User: The target is guanylate kinase from saccharomyceta: MVGRPIVVSGPSGTGKSTLLKRLMGEYPDKFGFSISNTTRAPRQGEKDGVDYYFTSVEMFKKMIEKNEFIEWAQFSGNYYGTSIAAVKHVADVLKRTCILDIDMQGVKSVKQTDLNARFLFLSPPSIAELRKRLEGRGTETPESLEKRIAAATAEMEYAKTGAHDKIIVNDDLEKAYKEFKQFIFSEEV
The starting nanobody, numbered sequentially like the target, is: QVQLQESGGGLVQAGGSLRLSCKASGIDFEDFIMTWYRQAPGKERELVALIRGPIYTHTVDSVKGRFTISRDNVQNTVYLEMNNLKPEDTAVYYCNALDWKRLGEYWGQGTQVTVSS

Structure prediction before any mutation:
């Protein structure tokens, strides 16, 4: 049975990727991701409908005008976006529950669509703990760390407004994963 | 500053194995689509494999079953496990990181893989 799309939000470094990897590994046929649109030309080996929906600039702009994207951006002379149709395709054609890993702005956008998504926020125990985790990776410059912390603070403040159907604090991975599954499969039980 | 550093290339005999690594600094690559490309002399840069999100991978047919892409978010590193290497796998291998939502695309400088017969 294909469930409603599930939006999973939360700051980088909270274990989203770990929880999703575990879920999708345990249930390999139940979930899927939407394929993004791009106006970039395909590189050799890339396939339309697999790596991207390769889209003309003209068509992409028409889709923007018709509000057919959940989110989109332009950079390096090309457009990229996640379309409402691509999300529906995961359920309607692939027969899988679509997982959307999107930020606060994307959550606001999805709420304005007819996708009827369910919203989960994965929270670190605190901003201090998140900072400690990001510093421990050794991959951040001081500038990039502060940008990540500022973004995470904003996301956590947004989550406090009641924007999500569930907030899971990831202090213990096993406990968080049990809560995660309970939320994901609550419609089936 | 964002930097991608490839390592693990070298000379190997046909049938051998190599593990390429791409370590990122200045980004949280958990949010990035990570891709390995390769370019042989006189040829276009071509897709080898990508990893997107927690487990989605795509590996081109010519290396499917022989190459595996994976990543370690703790080490901020992406891997390409290359088994049963063939002379036609000889190329410079490039790591790419893309997050179009945050307007970032980055390339490593490449690592040479040479497969002798």
């Amino acid at each position: 049975m294909v469930g409603r799309p599930i939006v999973v939000s939360g700051p980088s470094g909270t274990g989203k990727s770990t929880l999703l990897k575990r879920l999708m590994g345990e249930y390999p046929d139940k979930f899927g991701f939407s394929i993004s649109n791009t106006t970039r030309a395909p590189r050799q080996g890339e396939k339309d409908g697999v790596d991207y929906y390769f889209t003309s600039v003209e068509m992409f702009k028409k889709m923007i005008e018709k509000n057919e994207f959940i989110e989109w951006a332009q950079f390096s002379g090309n457009y990229y976006g996640t379309s409402i149709a691509a999300v529906k395709h995961v359920a309607d054609v692939l027969k899988r529950t679509c997982i959307l890993d999107i930020d606060m702005q994307g959550v606001k956008s999805v709420k304005q669509t007819d996708l009827n998504a369910r919203f989960l926020f994965l929270s670190p125990p605190s901003i201090a703990e998140l900072r400690k985790r990001l510093e421990g990776r050794g991959t951040e410059t001081p500038e990039s760390l502060e940008k990540r912390i500022a973004a995470a603070t904003a996301e956590m403040e947004y989550a406090k407004t009641g924007a999500h159907d569930k907030i899971i604090v990831n202090d213990d991975l096993e406990k968080a994963y049990k809560e995660f599954k309970q939320f994901i499969f609550s419609e089936e039980v | 500053q964002v930097q991608l550093q490839e390592s693990g290339g070298g000379l190997v005999q046909a049938g051998g194995s190599l593990r390429l690594s791409c370590k990122a600094s200045g980004i949280d690559f958990e949010d990035f689509i990570m891709t390995w490309y390769r370019q042989a002399p006189g040829k276009e840069r071509e897709l080898v494999a990508l990893i997107r999100g927690p487990i989605y991978t795509h590996t081109v047919d010519s290396v499917k079953g022989r190459f595996t892409i994976s990543r370690d978010n703790v080490q901020n590193t992406v891997y390409l496990e290359m088994n049963n290497l063939k002379p036609e796998d000889t190329a410079v291998y490039y790591c790419n990181a893309l997050d179009w939502k945050r307007l970032g695309e980055y390339w490593g400088q490449g690592t040479q893989v040479t497969v002798s017969s």

Advisor: All structures and binding effects here are computed predictions, with no experimental test behind them.

User: In the binder's CDR3, Leu98 lies against target Phe75 and Tyr80, and Leu103 against Phe75. What about Leu98 to Gln with Leu103 to Ala?

Advisor: Predicted affinity decreases sharply, so the starting design remains the reference. Both positions keep their contacts, and Gln98 adds hydrogen bonds to target Tyr52 and Tyr80. These aromatic rings may prefer leucine's nonpolar bulk, though neither substitution is isolated.

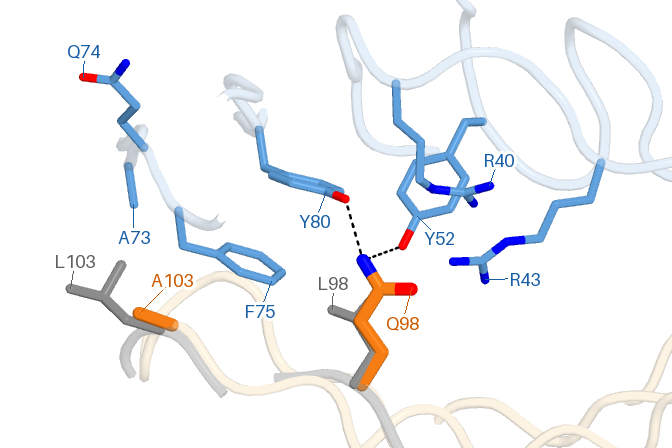
Leu98 to Gln and Leu103 to Ala near target Tyr52, Phe75 and Tyr80, with old side chains gray, new ones orange and target residues blue. Dashes in these pictures mark polar contacts in a single prediction; some don't hold up in repeat predictions, and the text doesn't count them.

User: Binder Arg52, in CDR2, only grazes target Ser34, Ile35 and Ser36. What does Arg52 to Ser do?

Advisor: It brings a large decrease in predicted affinity, with no reliable binding pose. Such light contacts do not explain the loss.

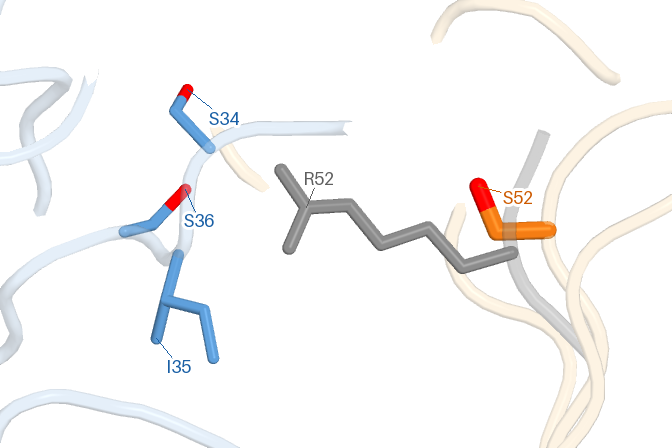
Arg52 to Ser, overlaid on the reference pose, beside target Ser34, Ile35 and Ser36.

User: And Glu105 to Leu? This CDR3 glutamate forms a salt bridge with target Arg43 and touches Phe75.

Advisor: Predicted affinity decreases steeply, and the binder cannot be placed with confidence. Leucine cannot pair with Arg43, which suggests that the charge matters.

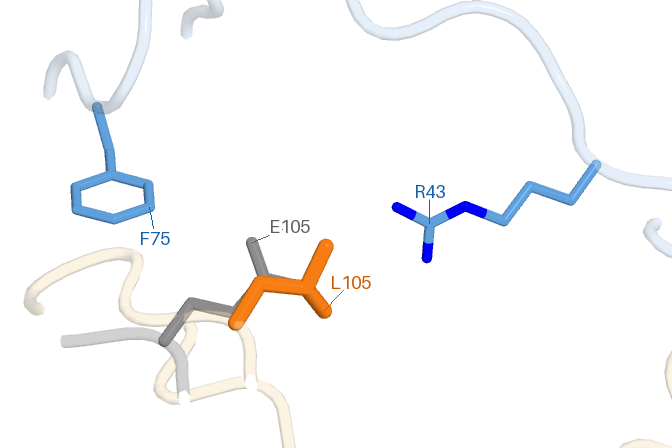
Glu105 to Leu near target Arg43 and Phe75.

User: Trp100 in CDR3 rests against target Glu71, Trp72, Tyr80 and Gly81. How does Trp100 to Leu fare?

Advisor: The decrease in predicted affinity is large. Leu100 touches target Phe75 and Tyr80, while binder Lys101 loses its salt bridge to Glu71. The broad indole probably fills this site and positions the loop in a way leucine cannot.

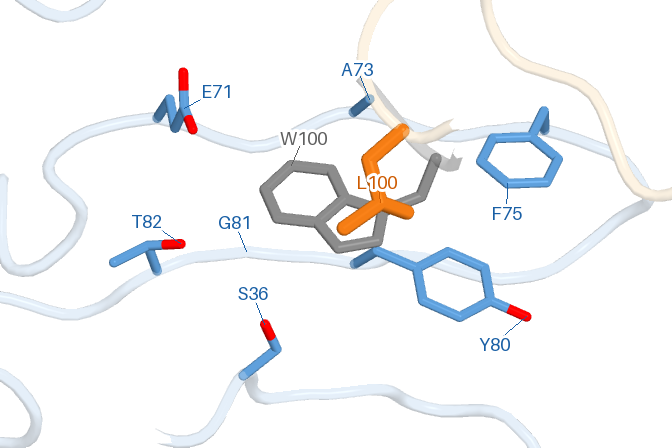
Trp100 to Leu among target Glu71, Phe75, Tyr80 and Gly81.

User: In CDR1, Glu30 touches target Ser17, hydrogen-bonds to its backbone and pairs with Arg137. What about Glu30 to Leu?

Advisor: Predicted affinity decreases. Leu30 still touches Ser17, but both polar interactions disappear, as does binder Asn73's hydrogen bond to Ser17. This polar patch seems to suit a carboxylate better.

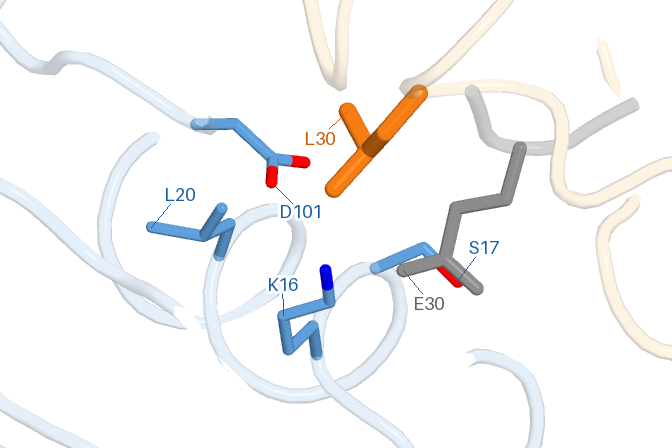
Glu30 to Leu, with the reference overlaid on the variant's pose, near target Lys16, Ser17 and Leu20.

User: Suppose the binder takes Trp100 to His and Leu103 to Tyr, changing its contacts with the target's Glu71 and Tyr80 region and with Phe75.

Advisor: Predicted affinity decreases greatly. Tyr103 meets target Ala73, Tyr80 and Gly81 and hydrogen-bonds to Thr82, but His100 merely brushes target Asp101, and CDR1 loses several polar contacts. Losing the indole is a plausible cause, although the pair cannot be separated.

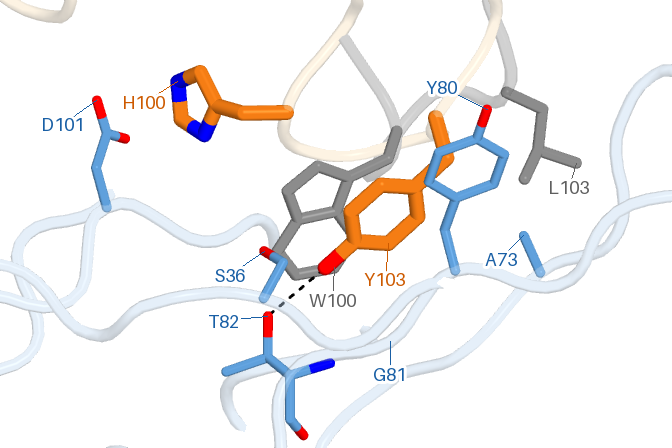
Trp100 to His and Leu103 to Tyr, with the reference overlaid on the variant's pose, near target Ala73, Tyr80, Thr82 and Asp101.

User: Binder Lys101, in CDR3, forms a salt bridge with target Glu71 and a hydrogen bond to the backbone of target Asp101. What follows from Lys101 to Arg?

Advisor: Predicted affinity increases, and this variant becomes the reference. Arg101 keeps the salt bridge and now hydrogen-bonds to target Thr82 instead, while binder Trp100 gains contact with Ala73. The wider guanidinium group may serve Glu71 and Thr82 together.

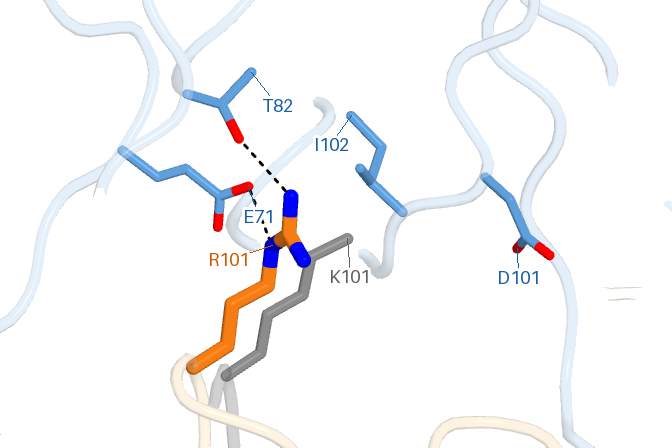
Lys101 to Arg near target Glu71, Thr82 and Asp101.

User: Ile55 in CDR2 touches target Met24, while in CDR3 Leu103 contacts Phe75 and Gly104 skims it. What about Ile55 to Phe, Leu103 to Lys and Gly104 to Ala?

Advisor: Together they increase predicted affinity and are carried into the reference. Phe55 spans target Met24 and Phe33, Lys103 lies along Ala73 and Phe75, and Ala104 still only skims Phe75. Binder Arg52 also gains a hydrogen bond to the target's Ser34 backbone. Broader nonpolar contact may help, but no single substitution can take the credit.

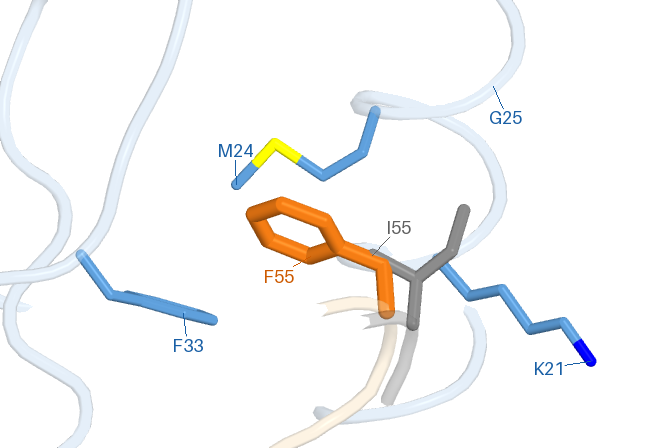
Ile55 to Phe near target Lys21, Met24 and Phe33.

User: With binder Arg52 now bonded to that backbone, what does Arg52 to Phe do?

Advisor: Predicted affinity decreases sharply, and no dependable pose emerges. Phenylalanine cannot make that bond, but serine was also costly before the bond appeared, so arginine's length or charge may matter more.

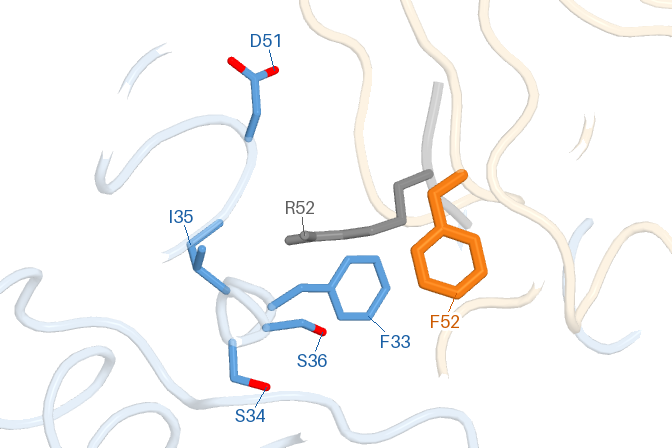
Arg52 to Phe, overlaid on the reference pose, near target Phe33, Ser34 and Asp51.

User: Binder Leu98 currently contacts target Phe75. How about Leu98 to Phe?

Advisor: There is a decrease in predicted affinity. Phe98 reaches both Phe75 and Tyr80, but binder Tyr37 loses its hydrogen bond to target Glu46, and the CDR1 contacts rearrange. The larger ring may nudge the binder out of position.

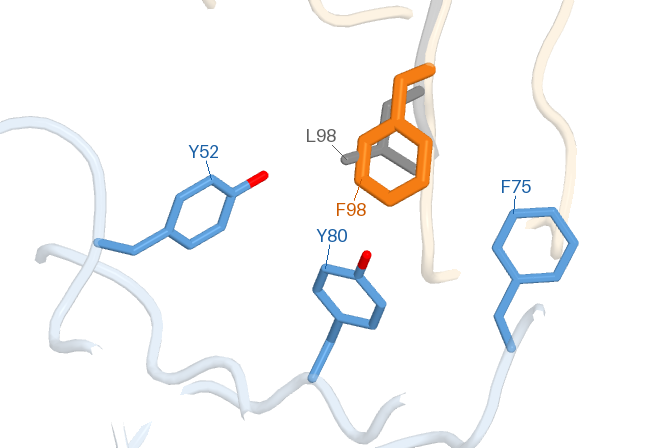
Leu98 to Phe near target Tyr52, Phe75 and Tyr80.

User: His58 in CDR2 sits against target Val50 and Asp51, hydrogen-bonding to the latter. What happens with His58 to Tyr?

Advisor: Predicted affinity decreases substantially. Tyr58 keeps only the Val50 contact, and CDR3 loses some packing. Tyrosine's shape apparently leaves Asp51 without its partner.

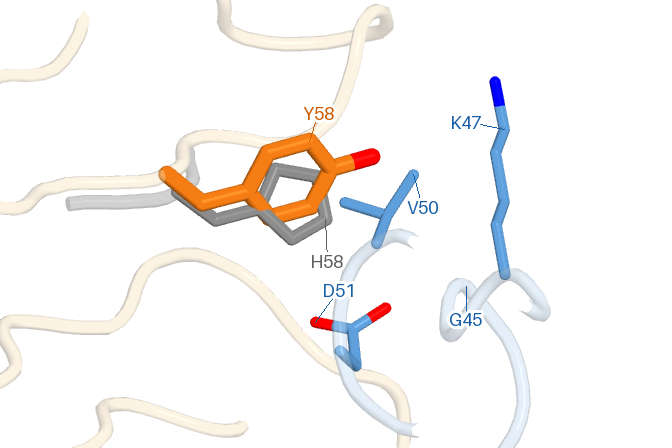
His58 to Tyr near target Val50 and Asp51.

User: And binder Phe55 to Tyr, where the ring meets target Met24 and Phe33?

Advisor: Predicted affinity is essentially unchanged, and the reference keeps Phe55. Tyr55 retains Met24, while binder Tyr56 picks up the Phe33 contact, perhaps compensating.

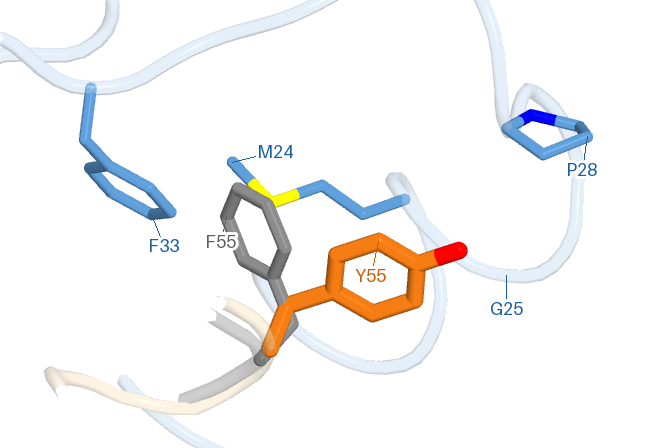
Phe55 to Tyr near target Met24 and Phe33.

User: What about binder Leu98 to Asp, at the contact with target Phe75?

Advisor: This variant decreases predicted affinity. Asp98 hydrogen-bonds to target Tyr52 but leaves Phe75, and binder Tyr37 again loses its bond to target Glu46. With the Gln and Phe variants, this suggests a preference for a medium-sized nonpolar side chain.

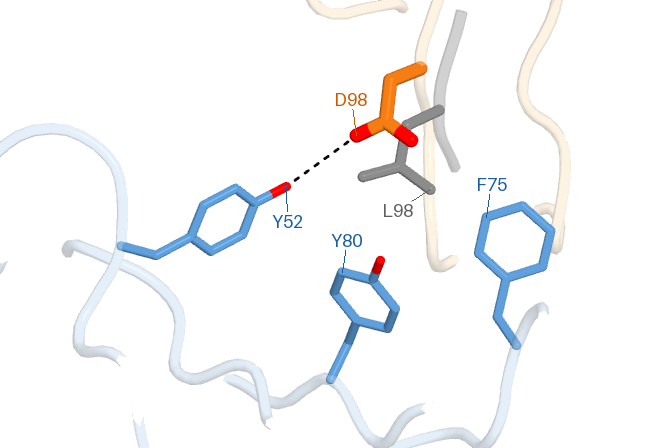
Leu98 to Asp near target Tyr52, Phe75 and Tyr80.

User: Binder Glu105 still pairs with target Arg43 and touches Phe75. How does Glu105 to Trp do?

Advisor: A large decrease in predicted affinity results, without a trustworthy pose. As with leucine, a nonpolar side chain seems unable to replace the salt bridge.

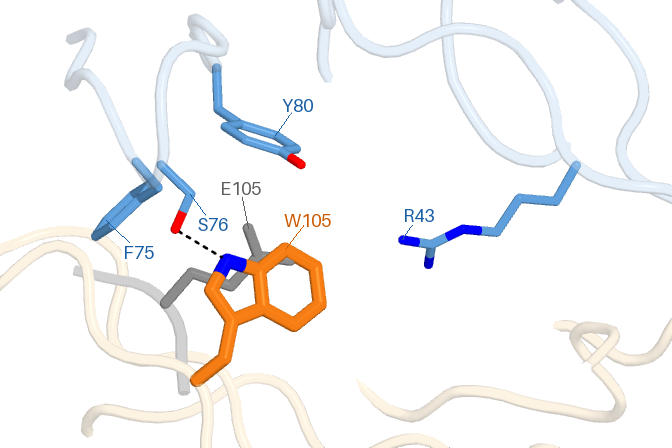
Glu105 to Trp near target Arg43 and Phe75.

User: Pro54 in CDR2 contacts target Ser17, Leu20, Lys21 and Phe33. What if Pro54 to Ala comes with Arg52 to Met and Glu105 to Leu, at the residues bonded to target Ser34 and Arg43?

Advisor: Predicted affinity decreases heavily, and the binder's placement is uncertain. Replacing Arg52 or Glu105 alone has already done this, so the variant says little about Ala54.

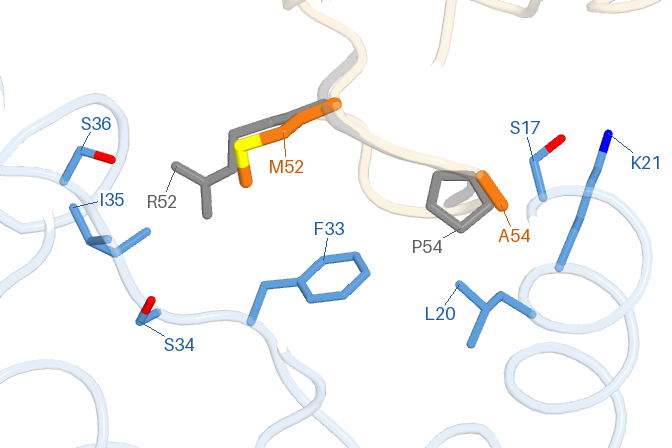
Arg52 to Met and Pro54 to Ala, overlaid on the reference pose, near target Ser17, Lys21, Phe33 and Ser34.

User: What about the same Pro54 to Ala alongside His58 to Arg, at the binder's contact with target Val50 and Asp51?

Advisor: Predicted affinity increases, and both substitutions join the reference. Ala54 keeps only target Ser17 and Lys21. Arg58 retains Val50, forms a salt bridge with Asp51 and hydrogen-bonds to the Gly45 backbone, despite the like charge of target Lys47 nearby. The charge pair is a plausible source of the gain, but neither substitution is tested alone.

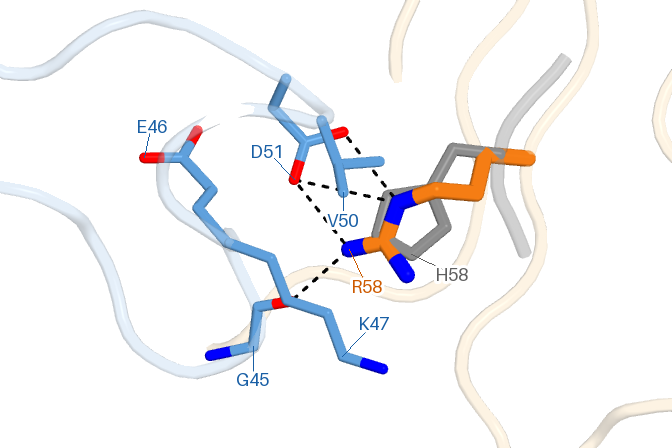
His58 to Arg near target Gly45, Lys47, Val50 and Asp51.

User: Asp28 in CDR1 hydrogen-bonds to target Ser12 and forms a salt bridge with Arg148. What does Asp28 to Trp do?

Advisor: Predicted affinity stays about level, so Asp28 remains. Trp28 lies against target Lys147, Arg148 and Ala151, while binder Glu30 takes over the bonds to Ser12 and Arg148. That handover may offset the lost acid.

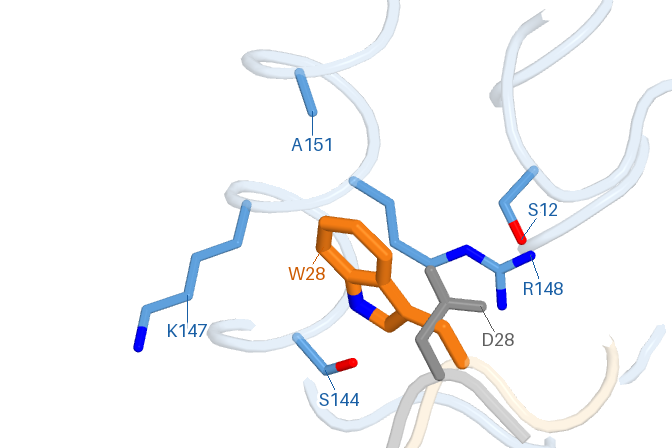
Asp28 to Trp near target Ser12, Lys147, Arg148 and Ala151.

User: Binder Leu50 lightly contacts target Asp51, while binder Arg52 and Tyr56 lean on Phe33. What about Leu50 to Gly, Arg52 to Ala and Tyr56 to Trp?

Advisor: Predicted affinity decreases drastically, leaving no credible pose. This fits the other Arg52 replacements, though the accompanying substitutions may contribute.

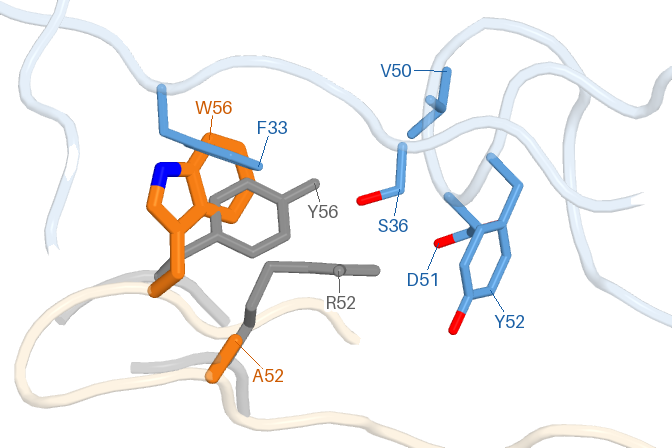
Arg52 to Ala and Tyr56 to Trp, overlaid on the reference pose, near target Phe33, Val50 and Asp51.

User: Which design comes out best overall?

Advisor: The best carries Pro54 to Ala, Ile55 to Phe, His58 to Arg, Lys101 to Arg, Leu103 to Lys and Gly104 to Ala. Its predicted affinity is far above the starting design's, and its interface is modeled with confidence.

Its sequence is: QVQLQESGGGLVQAGGSLRLSCKASGIDFEDFIMTWYRQAPGKERELVALIRGAFYTRTVDSVKGRFTISRDNVQNTVYLEMNNLKPEDTAVYYCNALDWRRKAEYWGQGTQVTVSS

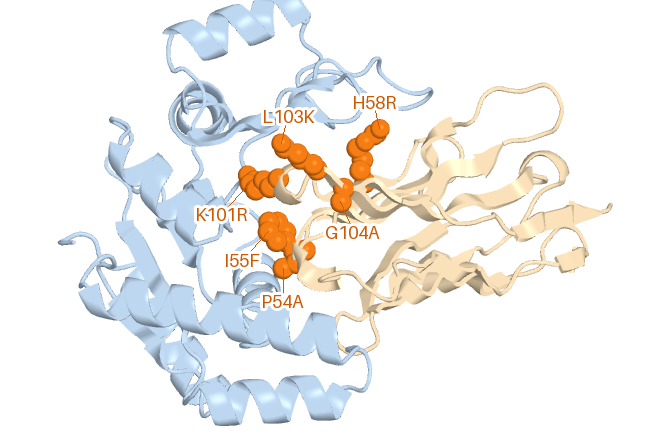
The final complex, with the target pale blue, the binder pale orange and side chains that differ from the start as orange spheres.

User: What does this target want from a binder?

Advisor: In CDR3, the predictions favor a broad aromatic, Trp100, against the target strands around Glu71 and Tyr80, with Arg101 reaching Glu71 and Thr82 and leucine kept at 98. They also favor an acid at 105 for target Arg43, which the framework's Tyr37 and Trp107 contact too.

In CDR2, they favor keeping Arg52, although its contacts do not explain its importance. Either Phe or Tyr suits position 55 beside target Met24, and Arg58 opposite target Asp51 is favored together with Ala54. In CDR1, Glu30 suits the polar patch around target Ser17, while position 28 accepts Asp or Trp.

The predictions argue against shrinking Trp100, replacing Arg52, making Glu30 or Glu105 nonpolar, placing tyrosine at 58, or putting a polar or bulkier residue at 98.